Designing an antibody Fv against a Ruthgordonvirinae Cro protein

The site on this Cro protein from Ruthgordonvirinae posed a problem of mixed chemistry. Its helices and loops set positively charged arginines among aromatic rings, small polar side chains and a few acidic groups. A binder had to cover the nonpolar parts while making up for the water it stripped from the polar ones. All structures and outcomes here came from a structure prediction model, and none was tested by experiment.

Target sequence: MQHGKPAILRVNQDAVRQGMKRKRIPNFDVLAERLSVSRATIYRTVTGSDTPNPAVLAGLHLWLGIPWTRLLVAEDPNVDTASERLAS

Starting antibody Fv: VH: QVQLVQSGAEVKETGESLNISCKVSGNRFSRHYYSWVRQMPGNGLEWMGRIYQNFGDLNYRPSFQGHVTISADKSTSTAYLQWRSLKASDTAMYYCARSELGKDKSGNDGFNMAIWGQGTMVTVSS VL: EIVMTQSPLTLPVTPGAPASISCRSSQSLLDSDGKEYLDWYLQKPGQSPQLLIYLVSNRFSGVPDRFSGSGSGTDFTLKISRVEAEDVGVYYCMQDLKGVDFGQGTRLEIK

Here is the predicted structure of the unmutated complex.
């Protein structure tokens, strides 16, 4: 199979949600303040609207205690199964 | 192609409860923010709050905190706005709106209320 | 909360003439990512609001190129190069940096 598009780095939303719960962070506004970034930057990084912001990734790892292997998910944009799962 | 279809107009009395709905046609319900926006008669738009079901992120404008409840049901692709006890000042048009996530044609991130429901008129009399 | 102040509140315009609507925020809308979270919406008579402009100057899909947005920091402007009858309605600026706040609206009228 030819590779058309490069792999996409995504954030594991469940890992972020669990980390926020463990640290008693109630919403993205508070998370943004704790990580010293904007709420919009949190949204884009966590929801996958763009390439994850390195500062957000670092903050999620350091201050929410999320291991890199739990936090980061690689997505193959050339696989129909990945597209189907995102559609649901 | 995505549509937000809101429940019908309501005529209520003060002190009654109310649940109005915003049903989303199409897919990916749980991967978007849904906002509720109030428009009192003759007045401008006022954001009330929003919910992201898949992540559980829920934010209220402070003036609405405790007075209304915003929720969503993934199984029915429906967002809700609820009152336990209506006030006469709750008389207004209520819109739901969906924020789009992702890039537009020019590569700019689109995080904006791009899709709106038709509105639900709520009239509260004493 | 960020106070969003629009001017004018009512804007009568001759068809074909340009129009300009100002929006001022009580604090900078510039995010650490270098973007400014200022959008413009139009509510035509009897209709739901519709998105016109996002991130200061980006036209939403299907919005005619006679609409343009500009500005930075705390001062933003929506311009319509040639007003048409279908442009009648109430225009709102909106910030989405810290919560969401709408301006009070500018009613565009054809005289």
């Amino acid at each position: 199979m030819q590779h058309g598009k490069p792999a996409i780095l995504r954030v594991n939303q469940d890992a972020v949600r669990q980390g926020m719960k463990r640290k008693r962070i109630p919403n993205f506004d508070v998370l943004a303040e704790r990580l010293s970034v904007s709420r919009a930057t949190i949204y884009r990084t966590v929801t996958g609207s763009d390439t994850p912001n390195p500062a957000v990734l670092a903050g999620l790892h350091l201050w929410l205690g999320i291991p890199w292997t739990r936090l980061l998910v690689a997505e193959d944009p050339n696989v129909d199964t990945a597209s189907e799962r995102l559609a649901s | 192609q995505v549509q937000l279809v809101q429940s019908g107009a309501e005529v209520k009395e003060t002190g009654e409860s109310l649940n109005i709905s915003c049903k989303v046609s199409g897919n990916r319900f749980s991967r978007h923010y849904y906002s509720w926006v109030r428009q009192m008669p003759g007045n401008g738009l006022e954001w009330m709050g929003r919910i992201y079901q898949n992540f559980g992120d829920l934010n209220y404008r402070p003036s609405f905190q405790g007075h209304v409840t915003i929720s969503a049901d993934k199984s029915t692709s429906t967002a809700y706005l609820q009152w336990r006890s209506l006030k006469a000042s709750d008389t207004a048009m209520y819109y739901c709106a969906r924020s789009e996530l992702g890039k537009d044609k020019s590569g700019n991130d689109g995080f904006n209320m791009a899709i709106w429901g038709q509105g639900t008129m709520v009239t509260v009399s004493s | 909360e960020i106070v969003m102040t629009q001017s004018p509140l009512t804007l009568p315009v001759t068809p074909g003439a340009p129009a300009s609507i100002s929006c001022r925020s009580s604090q900078s809308l510039l995010d650490s990512d270098g973007k400014e979270y200022l959008d413009w919406y139009l509510q035509k008579p009897g209709q739901s609001p519709q998105l016109l402009i996002y991130l200061v100057s980006n036209r939403f899909s299907g919005v005619p190129d006679r609409f343009s947005g500009s500005g930075s920091g705390t001062d933003f402007t929506l311009k319509i190069s040639r007003v048409e009858a279908e442009d009648v309605g109430v225009y709102y600026c909106m910030q989405d940096l810290k919560g969401v706040d709408f301006g009070q609206g500018t009613r565009l009228e054809i005289k």

Residues are numbered sequentially along each chain, with VH and VL marking the binder's heavy and light chains. A script chose the edits, and each variant was built on and compared with the baseline, the best design up to that point. The first baseline was the starting Fv, which the model could not place on the target with confidence.

The first variant, VH R28→S/VL L97→V, had weaker predicted binding than the start. It removed a positive charge from CDR-H1 and shortened a nonpolar side chain in CDR-L3. Neither design had a reliable pose, so no contact could be blamed, and the start remained the baseline.

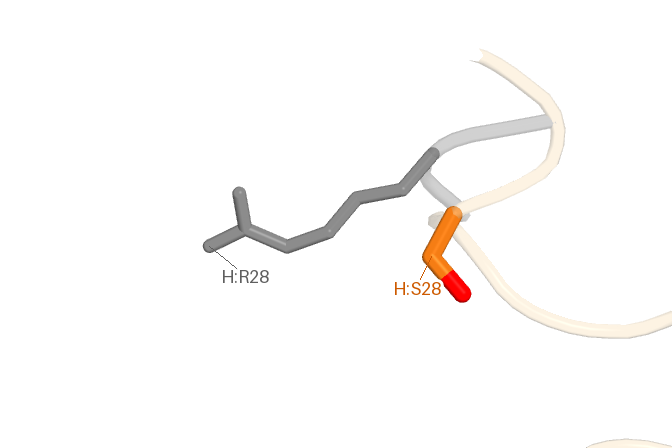
VH R28→S, with the old binder laid onto the new pose and no target residue near enough to draw; close-ups show the old side chain in gray, the new one in orange and target residues in blue. In every panel, a dashed line is a polar contact in that particular model; the text goes by what most predictions agree on, which may be fewer bonds.

With VH R28→S/K103→I, computed binding went down. This pair removed positive charges from CDR-H1 and CDR-H3, which might seem suitable for an arginine-rich target. The Fv still found no dependable position, however, and the edits were dropped.

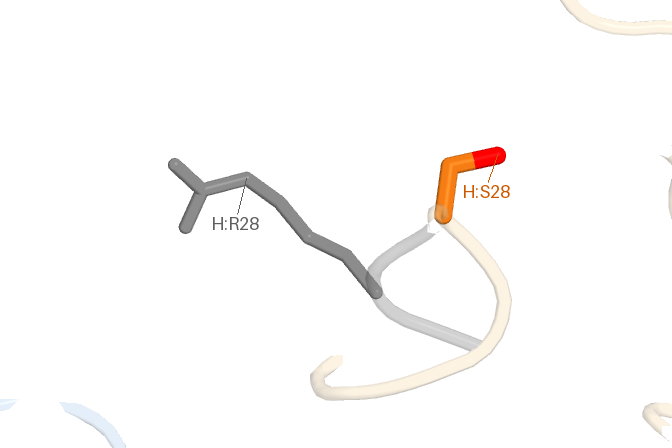
VH R28→S, with the old binder laid onto the new pose and no target residue within drawing range.

VH G102→E left predicted affinity about the same. The edit put an acidic side chain in place of a flexible glycine in CDR-H3, but the glutamate made no consistent contact with the target. A charge without a partner presumably had little to offer, and the baseline was unchanged.

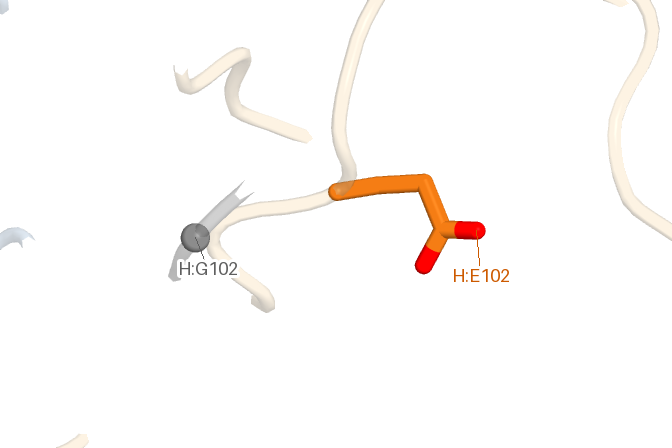
VH G102→E, with the old binder laid onto the new pose and no target residue close enough to show.

VH R50→Y/F111→H was predicted to impair binding. An arginine in CDR-H2 became a neutral aromatic residue, and a phenylalanine in CDR-H3 became a smaller, more polar ring. The placement was uncertain both before and after, leaving the loss unexplained, and the pair was set aside.

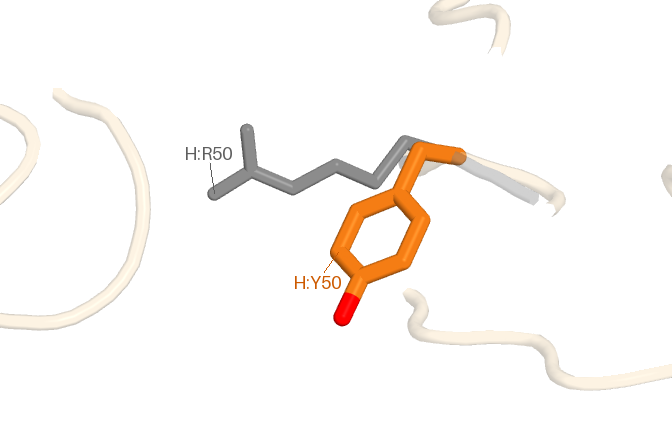
VH R50→Y, with the old binder laid onto the new pose and no target residue nearby to draw.

For VH R28→I/VL D96→W, predicted affinity was lower. Both edits exchanged a charged residue for a hydrophobic one, in CDR-H1 and CDR-L3 respectively. The added nonpolar surface did not give the Fv a trustworthy pose, so the start was retained.

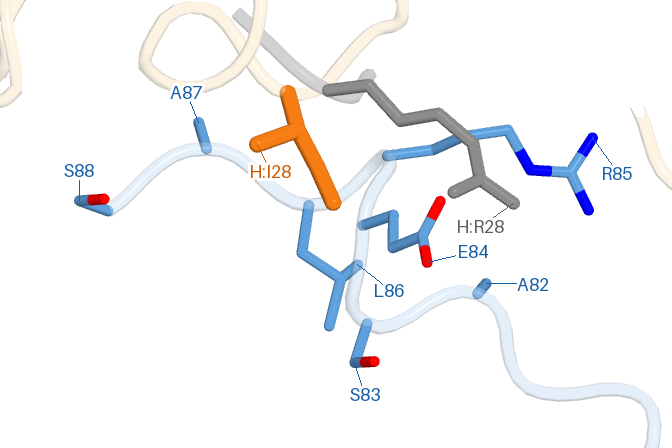
VH R28→I with target residues A82 through S88.

VH Y33→F/D109→Q made predicted binding much stronger. Where the start had no clear placement, this Fv settled on the target. VH F33 in CDR-H1 lay against target F28, Y43 and T47. VH Q109 in CDR-H3 rested on target R44, hydrogen bonded to it through its own backbone, and also hydrogen bonded to target D50.

Each edit had a plausible rationale. Phenylalanine lacks the hydroxyl of tyrosine, which can be costly to bury in a largely nonpolar patch. Glutamine can donate a hydrogen bond to target D50, whereas an aspartate would be expected to repel it. Since the edits came together, their shares of the gain were unknown. Both were carried into the new baseline.

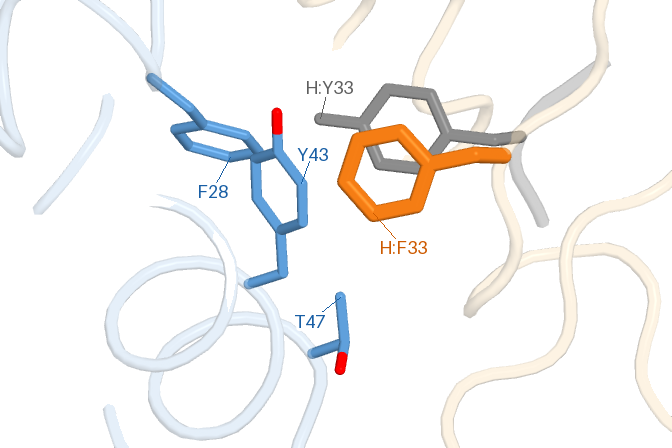
VH Y33→F with target F28, Y43 and T47.

Computed binding fell sharply with VH Y52→F/L58→E, both in CDR-H2. In the baseline, VH Y52 hydrogen bonded to target Q13 and packed against Q13, F28 and T47, while VH L58 only grazed target N27. The variant had no reliable pose and was discarded. Removing a hydroxyl from a tyrosine with a polar partner was a likely cost, although the new charge at VH 58 could also have contributed.

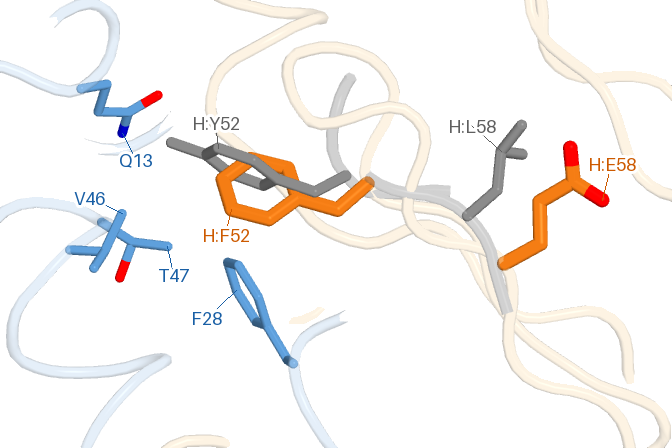
VH Y52→F/L58→E with target Q13, F28, V46 and T47.

VH N27→Y/D57→L gave far lower predicted affinity. VH N27 in CDR-H1 had merely brushed target E84. VH D57 in CDR-H2 had sat against target N27 and F28 and hydrogen bonded to the backbone of F28. After the edits, the model could no longer place the Fv with confidence. A leucine side chain cannot accept a hydrogen bond, which may explain the loss, but the bulky tyrosine was not tested separately. The baseline stood.

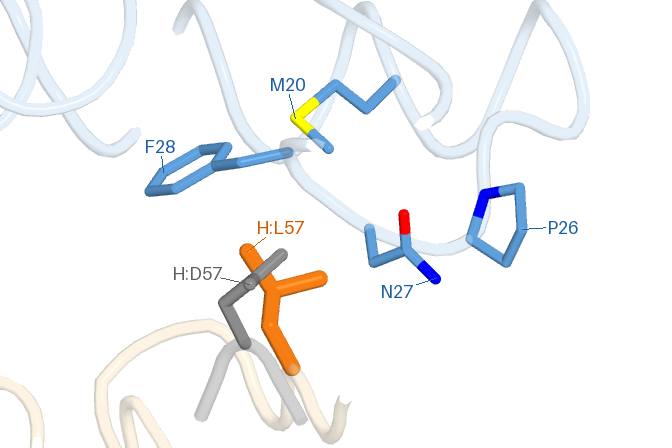
VH D57→L with target M20, P26, N27 and F28.

Predicted binding was weaker for VL Y37→W/D96→E. In CDR-L1, the tyrosine had lightly touched target A40 and R44, and the tryptophan packed on A40 alone. In CDR-L3, the glutamate kept the aspartate's salt bridge and backbone hydrogen bond to target R39 and added packing against it.

Elsewhere, VH R50 gained a salt bridge with target D29 and a hydrogen bond to target Y43, and VH R31 was no longer close to the like charge of target R10. VL D33, however, stopped packing on target S38. Most of these changes looked favorable, so the contacts did not readily explain the result. Neither edit was kept.

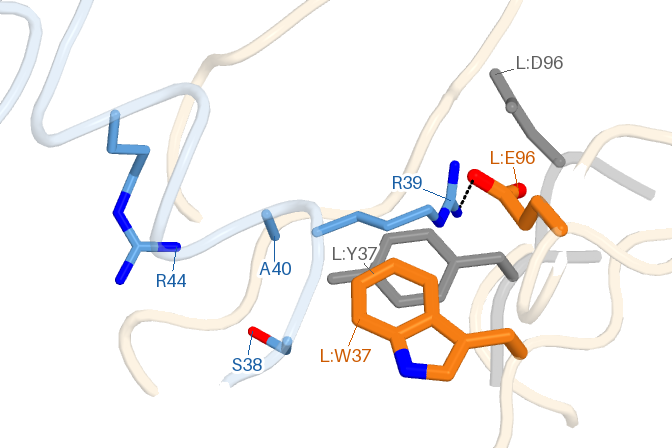
VL Y37→W/D96→E with target S38, R39, A40 and R44.

VH R50→F/VL K98→R was predicted to impair binding severely. VH R50 had been close to target R39, an apparently repulsive pairing, and VL K98 in CDR-L3 had made no lasting target contact. The variant lost its defined pose and was not adopted. Both replacements tried at VH 50, tyrosine and phenylalanine, had come with losses. This suggested that the arginine did something an aromatic ring could not, though each had a companion edit.

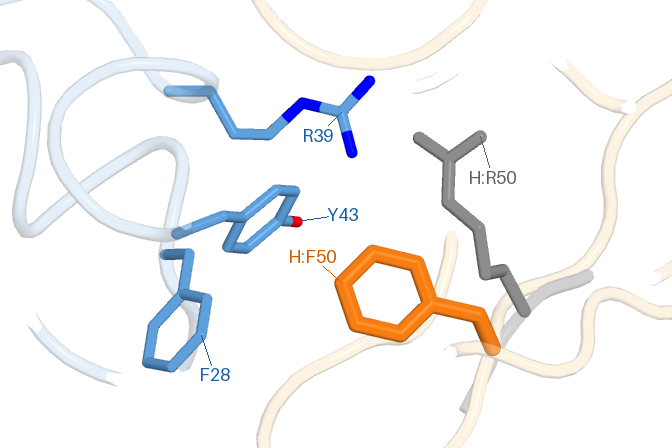
VH R50→F with target F28, R39 and Y43.

With VH F33→Y/VL D96→W, computed binding went down steeply. The first edit restored the hydroxyl on the ring that had packed against target F28, Y43 and T47. The second removed the acid that had formed a salt bridge with target R39. No reliable pose remained, and the baseline was kept. Either edit could have been responsible, so this reversal did not establish that VH F33 alone had produced the earlier gain.

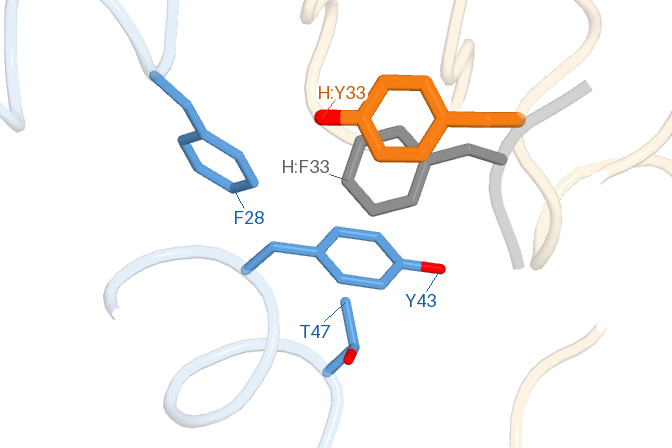
VH F33→Y with target F28, Y43 and T47.

VH Y52→H on its own lowered predicted affinity. The tyrosine had hydrogen bonded to target Q13 and packed on Q13, F28 and T47, whereas the histidine only just reached Q13. The pose shifted, VH N54 lost its hydrogen bond to target Q13, and VH L101 moved from target Y43 to G48. VH R31 left target R10 for a salt bridge with D14, and VH F55 gained packing on target V16, but these did not compensate.

The tyrosine stayed. Together with the phenylalanine variant, this result suggested that VH 52 needed both a large ring and a polar tip able to reach target Q13.

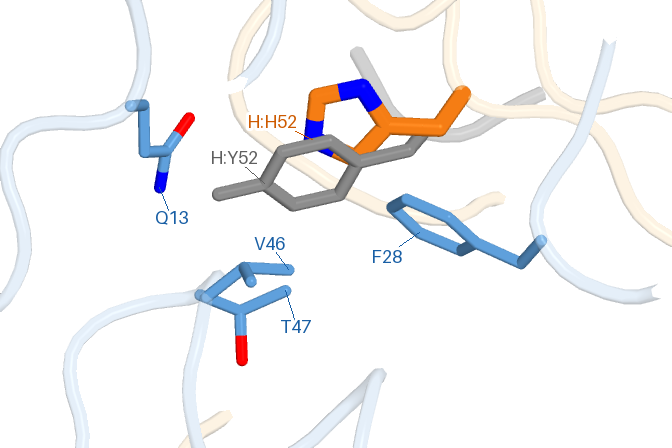
VH Y52→H with target Q13, F28, V46 and T47.

VH S30→T/N54→V weakened predicted binding. VH S30 in CDR-H1 had made a glancing contact with target A87, which the threonine did not maintain. In CDR-H2, the valine still packed on target Q13 but could not reproduce the asparagine's hydrogen bond. That lost bond was the more obvious explanation, although the two edits were not separated. Both were left behind.

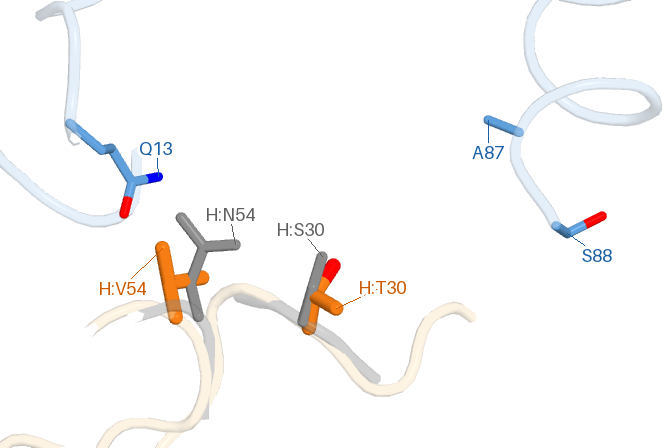
VH S30→T/N54→V with target Q13, A87 and S88.

For VH G56→D/VL L97→V, computed binding went up. VH 56 in CDR-H2 had no regular target contact as either glycine or aspartate. VL L97 had made a backbone hydrogen bond to target R39, which the valine only skimmed. The gains lay elsewhere: VH R50 hydrogen bonded to target Y43, the backbone of VH L58 bonded to target N27, and VH Q109 packed on target D50.

The benefit was therefore probably indirect, perhaps through a small adjustment of the loops, and could not be assigned to either edit. VL L97→V had also been part of the weaker first variant, with a different partner and baseline. This pair was carried forward.

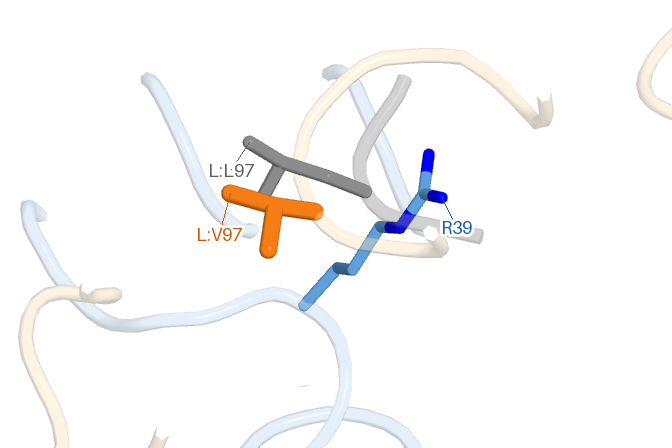
VL L97→V with target R39.

VH R31→N was predicted to improve binding. The arginine in CDR-H1 had placed its positive charge near target R10. The asparagine instead packed on target T47 and hydrogen bonded to its backbone, while VH F55 gained packing on target V16 and V46. As a single edit, it could take the credit, probably because a short neutral amide both relieved the repulsion and found a polar partner. This variant became the baseline.

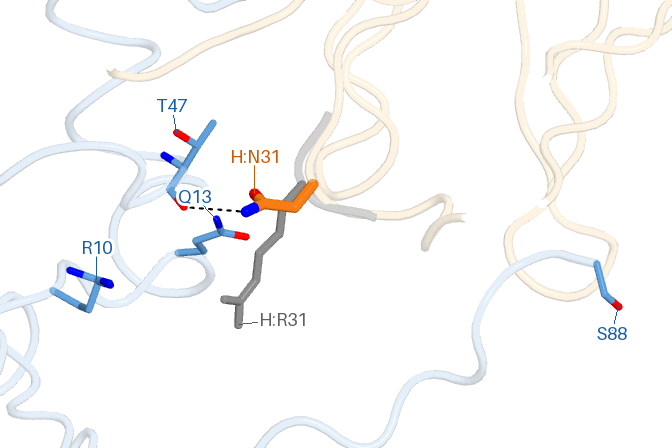
VH R31→N with target R10, Q13, T47 and S88.

Predicted binding was essentially unchanged by VL S32→A. The serine in CDR-L1 had hydrogen bonded to the backbone of target S38, while the alanine packed on target V37 and S38. VH F33 also regained contact with target T47. The packing seemed to offset the lost bond, and with no clear advantage the serine was retained.

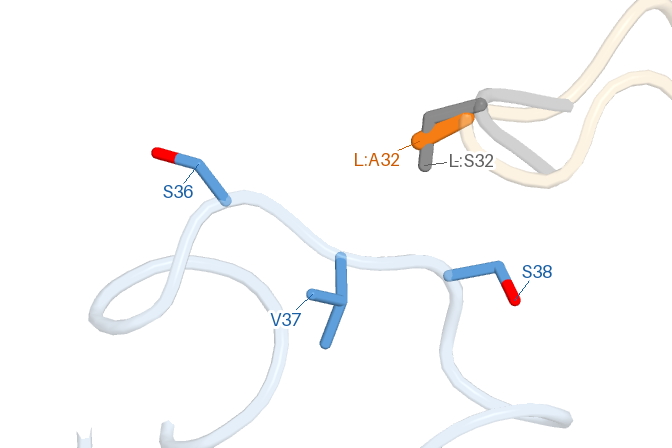
VL S32→A with target S36, V37 and S38.

VH S99→E made predicted binding much weaker. The serine in CDR-H3 had no persistent target contact, yet replacing it left the Fv without a dependable pose, so the contacts offered no explanation. A longer, charged side chain may have disturbed the loop that carried VH L101, Q109 and F111 to the target. The edit was not kept.

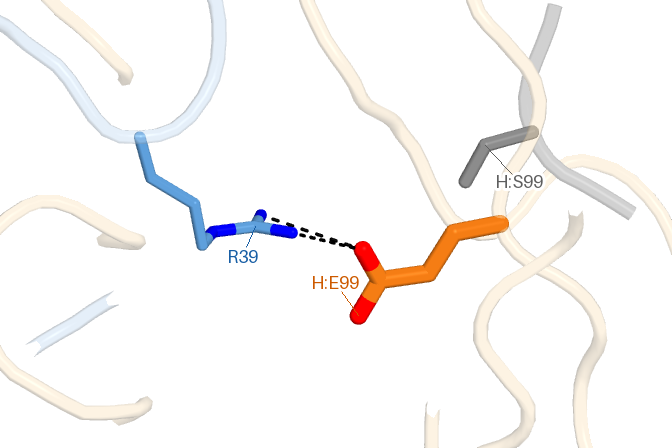
VH S99→E with target R39.

The best design overall was the baseline reached with VH R31→N. It carried VH R31→N/Y33→F/G56→D/D109→Q and VL L97→V. Its predicted binding was far stronger than that of the start, and its interface was modelled with moderate confidence.

Final sequence: VH: QVQLVQSGAEVKETGESLNISCKVSGNRFSNHFYSWVRQMPGNGLEWMGRIYQNFDDLNYRPSFQGHVTISADKSTSTAYLQWRSLKASDTAMYYCARSELGKDKSGNQGFNMAIWGQGTMVTVSS VL: EIVMTQSPLTLPVTPGAPASISCRSSQSLLDSDGKEYLDWYLQKPGQSPQLLIYLVSNRFSGVPDRFSGSGSGTDFTLKISRVEAEDVGVYYCMQDVKGVDFGQGTRLEIK

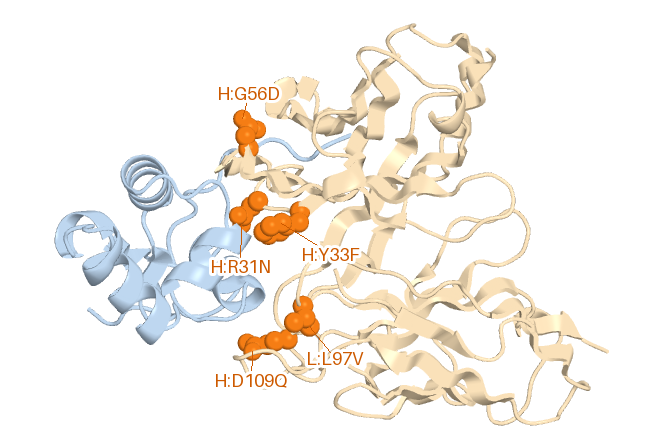
The whole final complex, with the target in pale blue, the binder in pale orange and the side chains that differ from the start as orange spheres.

The predictions favored aromatic and aliphatic side chains over the patch formed by target F28, Y43 and T47. VH F33, Y52, L101 and F111 covered it, and VH F55 extended the packing to target V16 and V46. Around this patch, they favored hydrogen-bonding groups: VH Y52 and N54 for target Q13, VH N31 for the T47 backbone, VH D57 for the F28 backbone, VH R50 for Y43 and neutral VH Q109 for D50. The light chain supplied acids, with VL D96 pairing with target R39 and VL D33 with target R44, while VL 32 tolerated either serine or alanine.

The single edits gave the firmest guidance, arguing against arginine at VH 31 near target R10, histidine in place of tyrosine at VH 52, and glutamate in place of the small serine at VH 99. With less certainty, the paired edits argued against nonpolar replacements at VH 52, 54 and 57, aromatic rings at VH 50, and tryptophan at VL 96.